Q: The target is peptide-methionine (R)-S-oxide reductase from Rhabditida: MLNQNPPGPDDVGLKKLGEVKNPKEVSPSEWKKVLPAETYEVARNAGTEAPFSGAYDKFFEKGRYVCLCCGAELFNSDSKYWSGCGWPAFSKSVDNDLNIVRIEDNSHGMKRVEVRCKKCDAHLGHVFDDGPKETGERYCINSVCMAFEKKED

The starting minibinder is: GGGYLEPDSPEFRKIVRERVKDMTEEQLEDLLENIEIKKRKLEEADSPEEKRFYRIKLGQRQEFLKHYRKYLRKRNQ

Computed backbone of the complex, before any changes:
Amino acid sequence: MLNQNPPGPDDVGLKKLGEVKNPKEVSPSEWKKVLPAETYEVARNAGTEAPFSGAYDKFFEKGRYVCLCCGAELFNSDSKYWSGCGWPAFSKSVDNDLNIVRIEDNSHGMKRVEVRCKKCDAHLGHVFDDGPKETGERYCINSVCMAFEKKED
Amino acid sequence: GGGYLEPDSPEFRKIVRERVKDMTEEQLEDLLENIEIKKRKLEEADSPEEKRFYRIKLGQRQEFLKHYRKYLRKRNQ
């Protein structure tokens, strides 16, 4: 089992690459050098996180979740809820998908909607229409793809 | 993702038994709502793949509820 403590702002991959103006221009080999191995496999190389294995399953601190690859703001803790599915779940994204792109995928006989980071194209997870009544949506996100920034007073 | 643990598998039940010890009343309410949503989704499912998806999701949540109730009974004895 890899480290279960949540990554923080200093763990963001893009910060480790020095000055990069467009995160979409970062190569796979550059990402591999600066990301944890599991993050690289899930976010950049089509892997998926095992259920109930990530840092955020029992984590409900106040703050914001950012893309571990590039630092783009993705979710607020206010929308995090416990879905019982083994991955972190959010009922909505920051500013109605400000930094999220939805990609429809019907390839496996079931309609699924992939979500990716808009800034760097990292795979984040999926969004489903079986969420809480507030929004009806469930963003099911791989915990290794996010860093957490705790909100201070 | 790709690792859907069957609700009746020993691996999943072990996870559930440990996790229910930390459940809050708010999480119980979330769980009950999720069960009802998954029941409706299963009834509405049109494809075998979608039916399997929601059967697993519903079953997992039902295992959580069952073990949580069992945990509470033991704690209250």
């Amino acid at each position: 089992m890899l480290n279960q403590n949540p990554p923080g702002p200093d763990d963001v991959g893009l910060k480790k690459l020095g000055e990069v103006k467009n995160p979409k221009e970062v190569s796979p080999s550059e990402w591999k050098k600066v990301l944890p191995a599991e993050t690289y496999e899930v976010a950049r190389n089509a892997g998926t996180e095992a259920p109930f294995s990530g840092a955020y399953d029992k984590f409900f601190e106040k703050g914001r979740y950012v893309c571990l690859c590039c630092g783009a703001e993705l979710f607020n803790s206010d929308s995090k809820y416990w879905s019982g599915c083994g991955w972190p779940a959010f009922s909505k994204s920051v500013d109605n998908d400000l930094n999220i792109v939805r990609i429809e995928d019907n390839s496996h006989g079931m309609k699924r909607v992939e979500v990716r980071c808009k800034k760097c194209d990292a795979h984040l997870g999926h969004v489903f229409d079986d969420g809480p009544k507030e929004t009806g949506e469930r963003y099911c996100i791989n915990s290794v793809c996010m860093a957490f920034e705790k909100k201070e007073d | 993702g790709g690792g859907y643990l069957e609700p009746d598998s020993p691996e999943f039940r072990k996870i559930v038994r440990e996790r229910v010890k930390d459940m809050t009343e708010e999480q119980l309410e979330d769980l009950l709502e999720n069960i009802e949503i998954k029941k409706r989704k299963l009834e509405e499912a049109d494809s075998p793949e979608e039916k399997r998806f929601y059967r697993i999701k519903l079953g997992q949540r039902q295992e959580f509820l069952k073990h949580y109730r069992k945990y509470l009974r033991k704690r209250n004895q």

A: Every structure and binding effect discussed here is a computer prediction, not a measurement.

Q: Binder Arg19 forms a salt bridge with target Asp57 and lies against Lys58 and Trp82. On binder helix 3, Glu50 grazes target Met110, Phe53 rests on Met110 and Phe128, and Tyr54 meets Asp130. How do p.Arg19Lys, p.Glu50Phe, p.Phe53Tyr and p.Tyr54Phe rate together?

A: Harmful to predicted binding. The variant has no reliable placement on the target, so its contacts are unknown and no single mutation takes the blame. The starting design remains the parent.

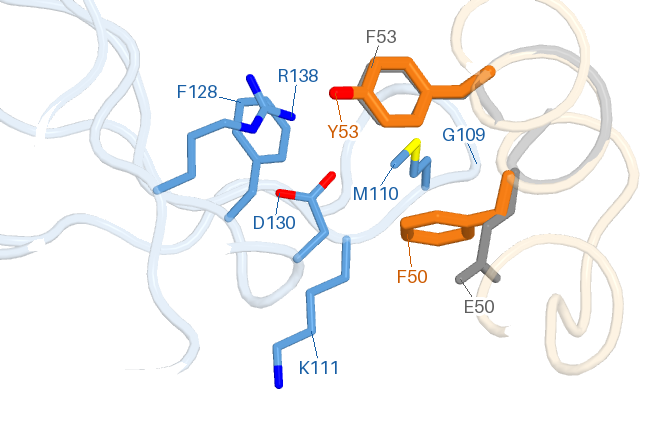
Binder p.Phe53Tyr and p.Glu50Phe, with old side chains gray, new ones orange, and target residues including Met110 and Phe128 blue. The close-ups each come from a single predicted structure, whose polar contacts are dashed; the text goes by what most predictions agree on, which may be fewer bonds.

Q: Lys38, on binder helix 2, makes a salt bridge and a backbone hydrogen bond with target Asp130, near Arg138. Does p.Lys38Glu, paired with p.Phe53Ile, reduce affinity?

A: Yes, predicted affinity falls, and the binding mode becomes uncertain. Glutamate may repel target Asp130, and isoleucine may cover Met110 and Phe128 less well.

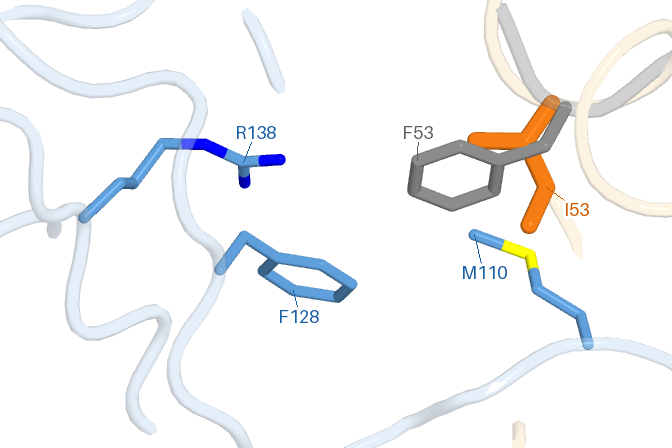
Binder p.Phe53Ile beside target Met110, Phe128 and Arg138.

Q: Gly1, in the binder's opening loop, just brushes target Thr48. What would you expect from p.Gly1Trp?

A: Weaker binding is expected. No dependable pose emerges, and so marginal a contact does not explain the loss.

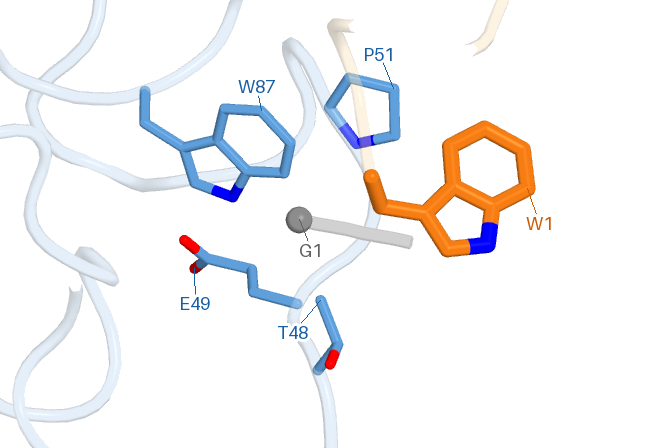
Binder p.Gly1Trp with target Thr48, Pro51 and Trp87.

Q: Arg61, on binder helix 3, hydrogen-bonds to the backbone of target Ser83, near Arg138. Predict the effect of p.Arg61Gln, with p.Gly1Ser at the terminus, on complex formation.

A: Complex formation is predicted to be favoured, and this variant becomes the parent. Gln61 keeps the hydrogen bond, while Ser1 has no lasting contact. Binder Asn34 gains a bond to the same Ser83 backbone and binder Lys57 reaches target Cys85, though Lys38 loses its backbone bond. Removing a positive charge near target Arg138 plausibly helps, but neither mutation is tested alone.

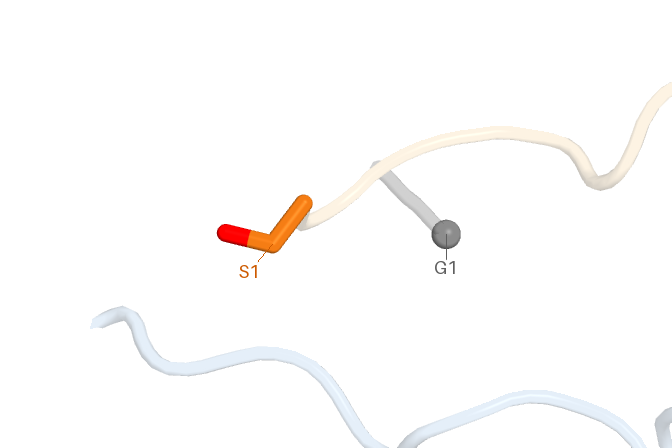
Binder p.Gly1Ser, with no target residue near enough to draw.

Q: Binder Arg19 still pairs with target Asp57, and binder Glu50 skims target Met110. Would a variant with p.Arg19Gln and p.Glu50Asp lose grip?

A: Yes, its predicted grip loosens sharply, leaving no trustworthy pose. Neutral glutamine cannot keep the salt bridge, a likely cause, though the shorter acid at 50 may contribute.

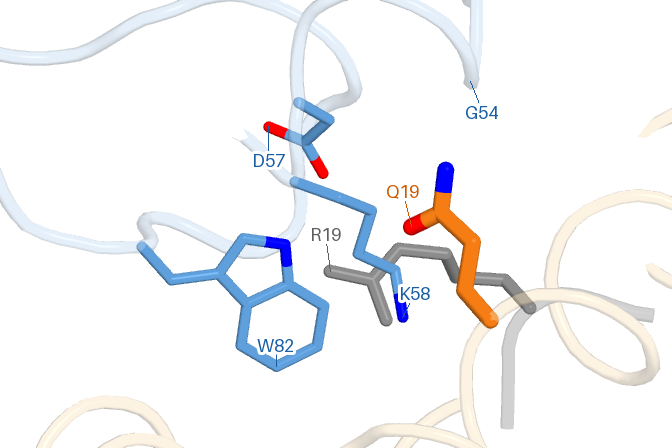
Binder p.Arg19Gln near target Asp57, Lys58 and Trp82.

Q: Gln27, on binder helix 2, lies against target Trp82. Is binding gained or reduced with p.Gln27Leu?

A: Greatly reduced, by prediction, and the new contacts cannot be assigned. Leucine looks a natural partner for tryptophan, but its branched shape or lack of a polar tip may suit this spot poorly.

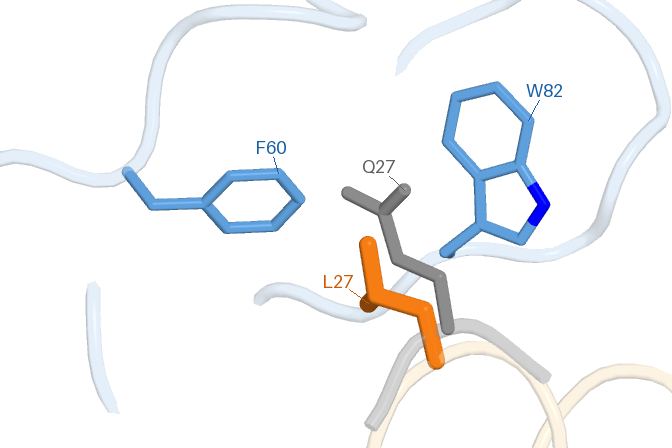
Binder p.Gln27Leu beside target Phe60 and Trp82.

Q: Binder Phe53 covers target Met110 and Phe128. Rate p.Phe53Leu on its own.

A: Most likely harmful, the prediction says, with no settled pose. Leucine is still hydrophobic, so shape or reach probably matters at this patch too.

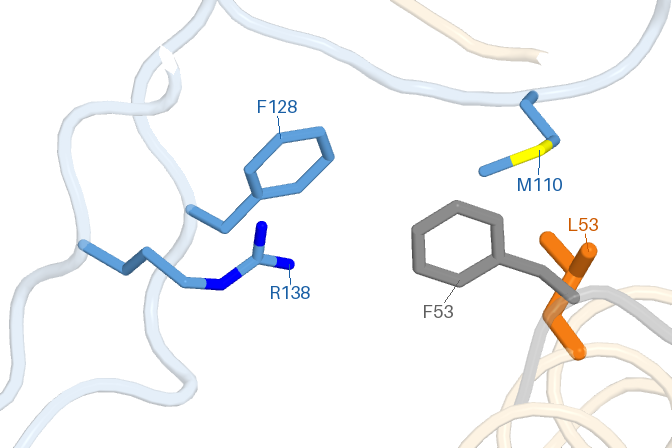
Binder p.Phe53Leu with target Met110, Phe128 and Arg138.

Q: Binder Glu33 hydrogen-bonds to the target backbone at Lys133, and binder Asn34 does so at Trp82 and Ser83. Binder Glu49 and Glu50 sit by target Gly109 and Met110. Do p.Glu33Gln, p.Asn34Trp, p.Glu49Tyr and p.Glu50Val reduce affinity?

A: Yes, computed affinity drops steeply, and the complex is poorly defined. Bulky tryptophan probably cannot reproduce the bonds of asparagine's small amide, although any of the four could contribute.

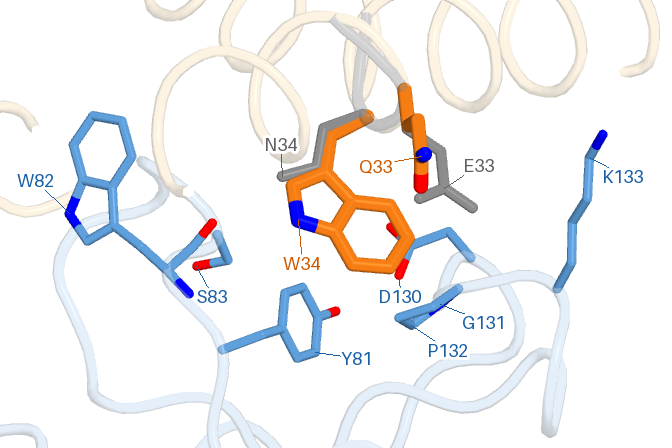
Binder p.Asn34Trp and p.Glu33Gln near target Trp82, Ser83 and Lys133.

Q: Binder Lys38 retains its salt bridge to target Asp130. What should p.Lys38Glu alone do to binding strength?

A: It is expected to weaken it greatly. There is no reliable structure to inspect, but replacing attraction to target Asp130 with repulsion could outweigh any benefit from nearby Arg138.

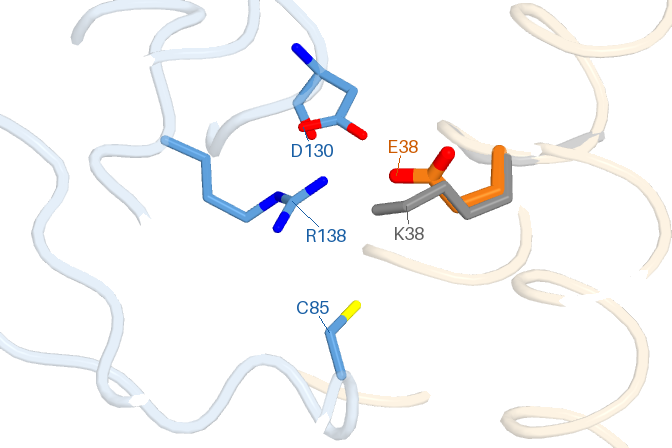
Binder p.Lys38Glu beside target Cys85, Asp130 and Arg138.

Q: Arg13, on binder helix 1, has no stable target contact. Binder Arg19 and Gln27 both touch target Trp82, and Phe53 sits on the Met110 patch. Predict how p.Arg13Leu, p.Arg19Ile, p.Gln27Glu and p.Phe53Met affect complex formation.

A: It is predicted to be disfavoured, with the binder's position unresolved. Isoleucine cannot pair with target Asp57, which offers one explanation, but the effects are entangled.

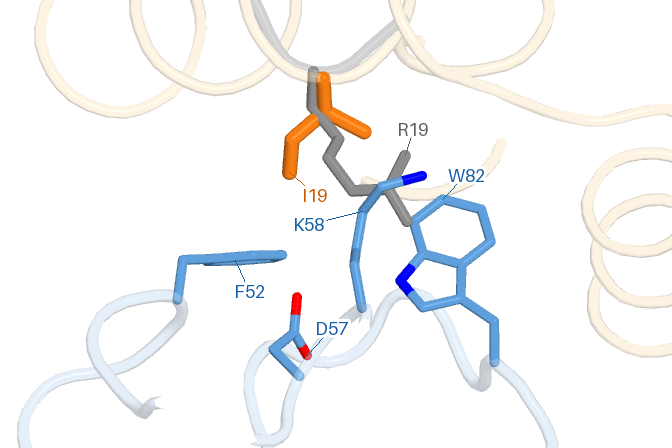
Binder p.Arg19Ile among target Phe52, Asp57, Lys58 and Trp82.

Q: Binder Asp30 grazes target Tyr81 and Trp82, Glu33 bonds to the target's Lys133 backbone, Lys41 forms a salt bridge with target Asp129, and loop residue Ser47 brushes target Gly109. Would p.Asp30Phe, p.Glu33Ala, p.Lys41Arg and p.Ser47Thr cost grip?

A: Yes, the modelled grip is far looser, and no clear pose remains. Alanine gives up a hydrogen-bonding side chain and phenylalanine may crowd the target's aromatic pair, though the two conservative mutations cannot be cleared.

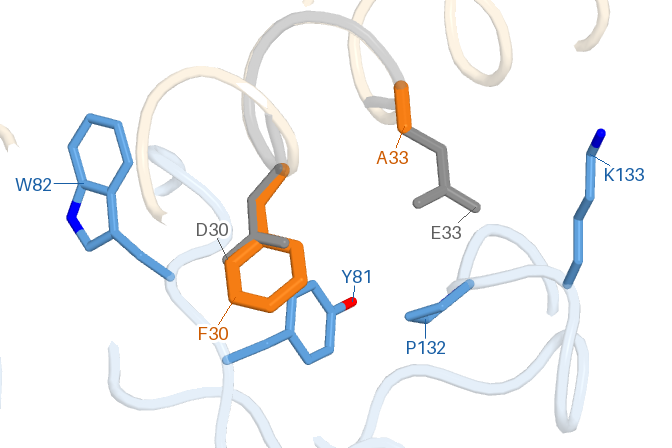
Binder p.Asp30Phe and p.Glu33Ala with target Tyr81, Trp82, Pro132 and Lys133.

Q: Phe64, on binder helix 3, nestles against target Phe52 and Trp82, while binder Arg19, Glu33 and Gln61 make polar links to target Asp57, Lys133 and Ser83 respectively. Is binding gained or reduced with p.Arg19Glu, p.Glu33Gln, p.Gln61Tyr and p.Phe64Ile?

A: Predicted binding is much reduced, and the contacts are uncertain. An acid facing target Asp57 is a likely liability, perhaps compounded by losing the amide at 61 and the ring at 64.

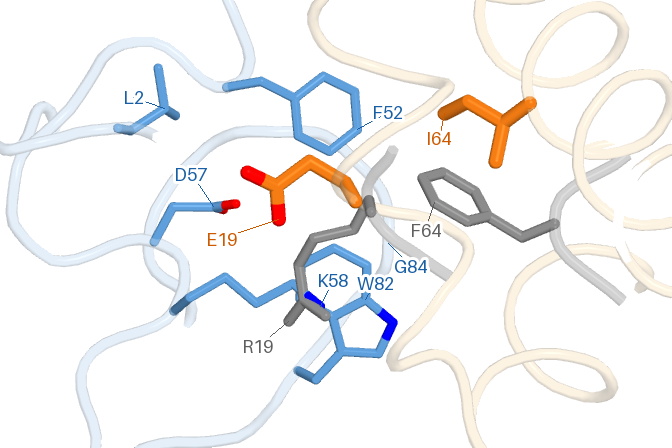
Binder p.Arg19Glu and p.Phe64Ile near target Phe52, Asp57 and Trp82.

Q: Return to binder Arg19, at target Asp57, and binder Phe53, at target Met110 and Phe128. Rate p.Arg19Ile with only p.Phe53Met.

A: Very harmful, by prediction, with no credible pose. The missing salt bridge is again a suspect. This pair does less damage alongside p.Arg13Leu and p.Gln27Glu, for reasons the contacts do not reveal.

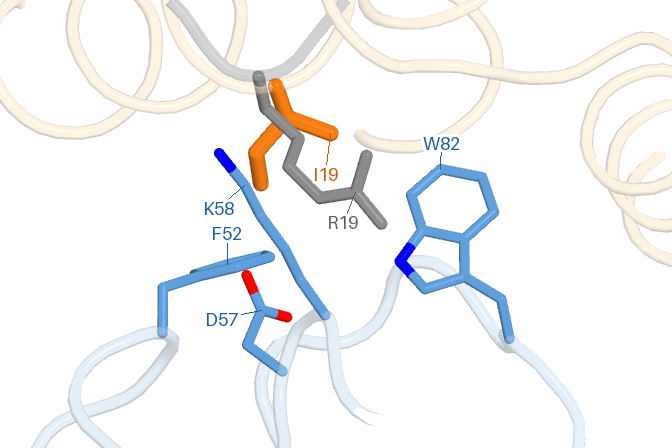
Binder p.Arg19Ile beside target Asp57, Lys58 and Trp82.

Q: Binder Lys38 pairs with target Asp130 while lying close to the positive Arg138. Does p.Lys38Phe reduce affinity?

A: No, it raises predicted affinity greatly, and this variant becomes the parent. Phe38 presses against target Cys85 and Asp130. Binder Tyr54 gains a hydrogen bond to Asp130, and binder Leu5 and Asp30 settle onto target Phe52 and Trp82, while binder Asp22 loses its salt bridge to target Lys58. The ring probably fills this space better and relieves repulsion from Arg138 without opposing Asp130, as glutamate would. A salt bridge can evidently be worth trading away.

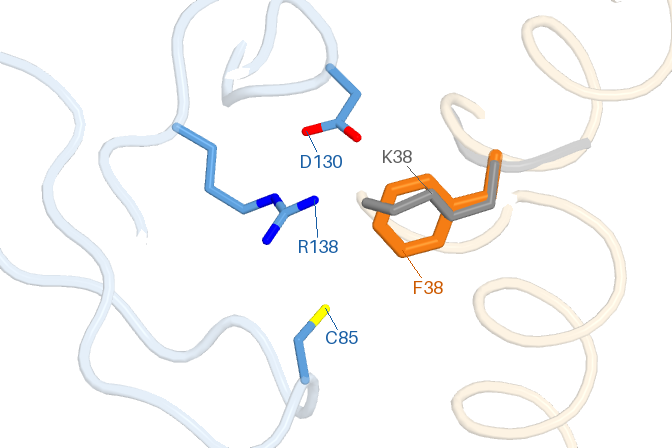
Binder p.Lys38Phe with target Cys85, Asp130 and Arg138.

Q: Besides that Phe38 contact, binder Gln27 meets target Trp82, Glu33 meets target Pro132 and Lys133, and Phe53 meets target Met110 and Phe128. What would you expect from p.Gln27Tyr, p.Glu33Phe, p.Phe38Trp and p.Phe53Trp?

A: Far weaker predicted binding, with no convincing arrangement of the two chains. Enlarging four interface residues at once may overfill the space.

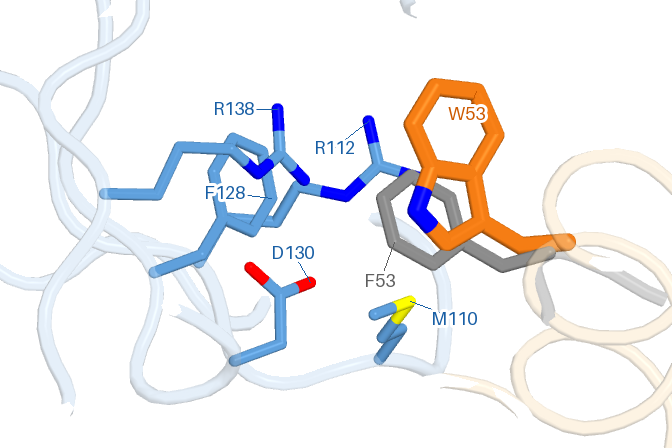
Binder p.Phe53Trp near target Met110, Arg112 and Phe128.

Q: Gly2, in the binder's opening loop, has no persistent target contact. Predict the effect of p.Gly2Leu on complex formation.

A: It is predicted to be essentially unaffected, so the parent stays. Leu2 only skims target Trp87, probably too lightly to matter, and binder Glu50 loses contact with target Met110.

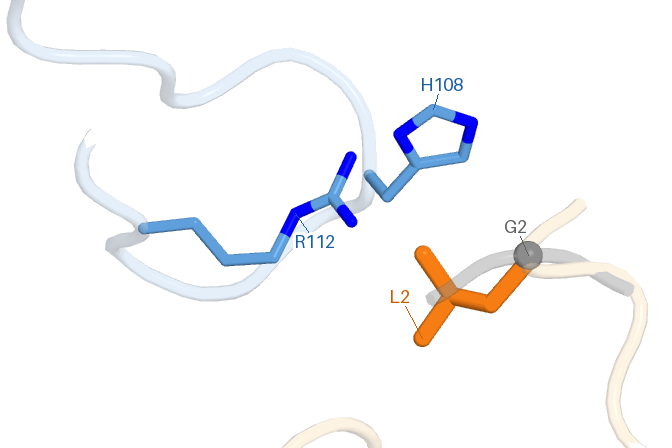
Binder p.Gly2Leu with target His108 and Arg112.

Q: On binder helix 3, Phe53 covers target Met110 and Phe128, Lys57 touches target Cys85 near Arg138, and Phe64 meets target Phe52 and Trp82. Would p.Phe53Met, p.Lys57Leu and p.Phe64Tyr, together with p.Gly2Leu, loosen the grip?

A: No, the predicted grip tightens, and all four are carried forward. Met53 keeps both partners, Leu57 stays on target Cys85, Tyr64 lies against target Trp82 and Gly84, and Leu2 reaches target His108. Binder Glu49 also gains target Met110. Removing another positive charge near Arg138 fits the earlier gains, but no variant isolates that mutation.

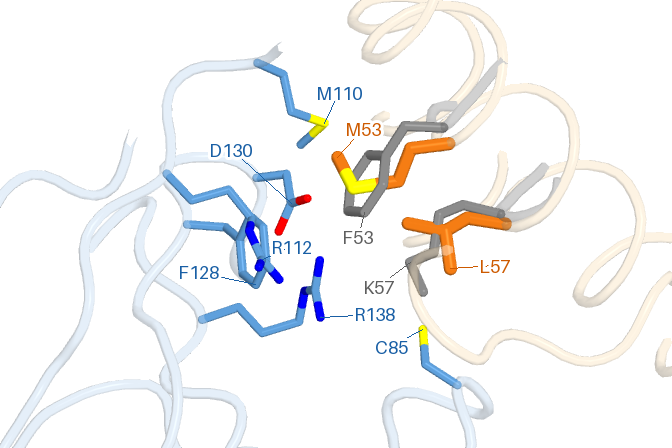
Binder p.Phe53Met and p.Lys57Leu among target Cys85, Met110, Phe128 and Arg138.

Q: Which design is best overall?

A: The one carrying p.Gly1Ser, p.Gly2Leu, p.Lys38Phe, p.Phe53Met, p.Lys57Leu, p.Arg61Gln and p.Phe64Tyr. Its interface is confidently modelled, and it is predicted to bind far better than the start: SLGYLEPDSPEFRKIVRERVKDMTEEQLEDLLENIEIFKRKLEEADSPEEKRMYRILLGQQQEYLKHYRKYLRKRNQ

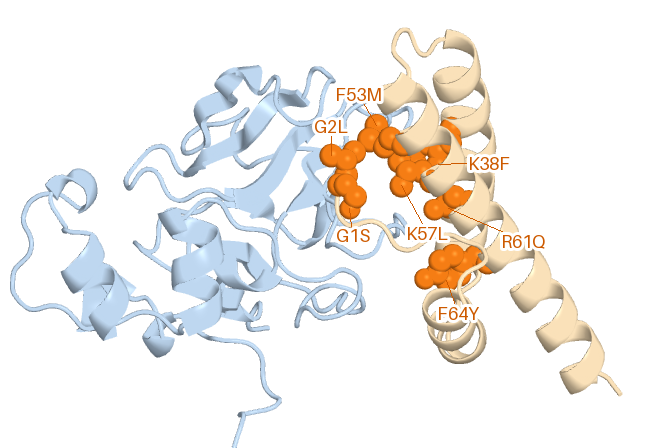
The whole final complex, with the target pale blue, the binder pale orange and side chains that differ from the start as orange spheres.

Q: What does this target want from a binder?

A: The predictions favour uncharged side chains around target Cys85 and Arg138. Every improvement removes a positive charge there, leaving the binder with Phe38 and Leu57 for packing and Gln61 for a backbone hydrogen bond. Only Phe38 is shown to help by itself.

Elsewhere they favour keeping complementary charges: binder Arg19 against target Asp57 and, on thinner evidence, binder Lys41 against target Asp129. Target Phe52 takes the hydrophobic binder residues Leu5, Phe12 and Ile15, while target Trp82 is surrounded by binder Met23, Gln27, Asp30, Leu31 and Tyr64. Binder Glu33, Asn34 and Tyr54 supply hydrogen bonds, and phenylalanine or methionine at 53 covers target Met110 and Phe128.

They argue against glutamate at binder position 38, leucine at 27 or 53, and tryptophan at 1. Judging from combined mutations only, they also discourage replacing Arg19 or crowding helix 2 with several large aromatic rings.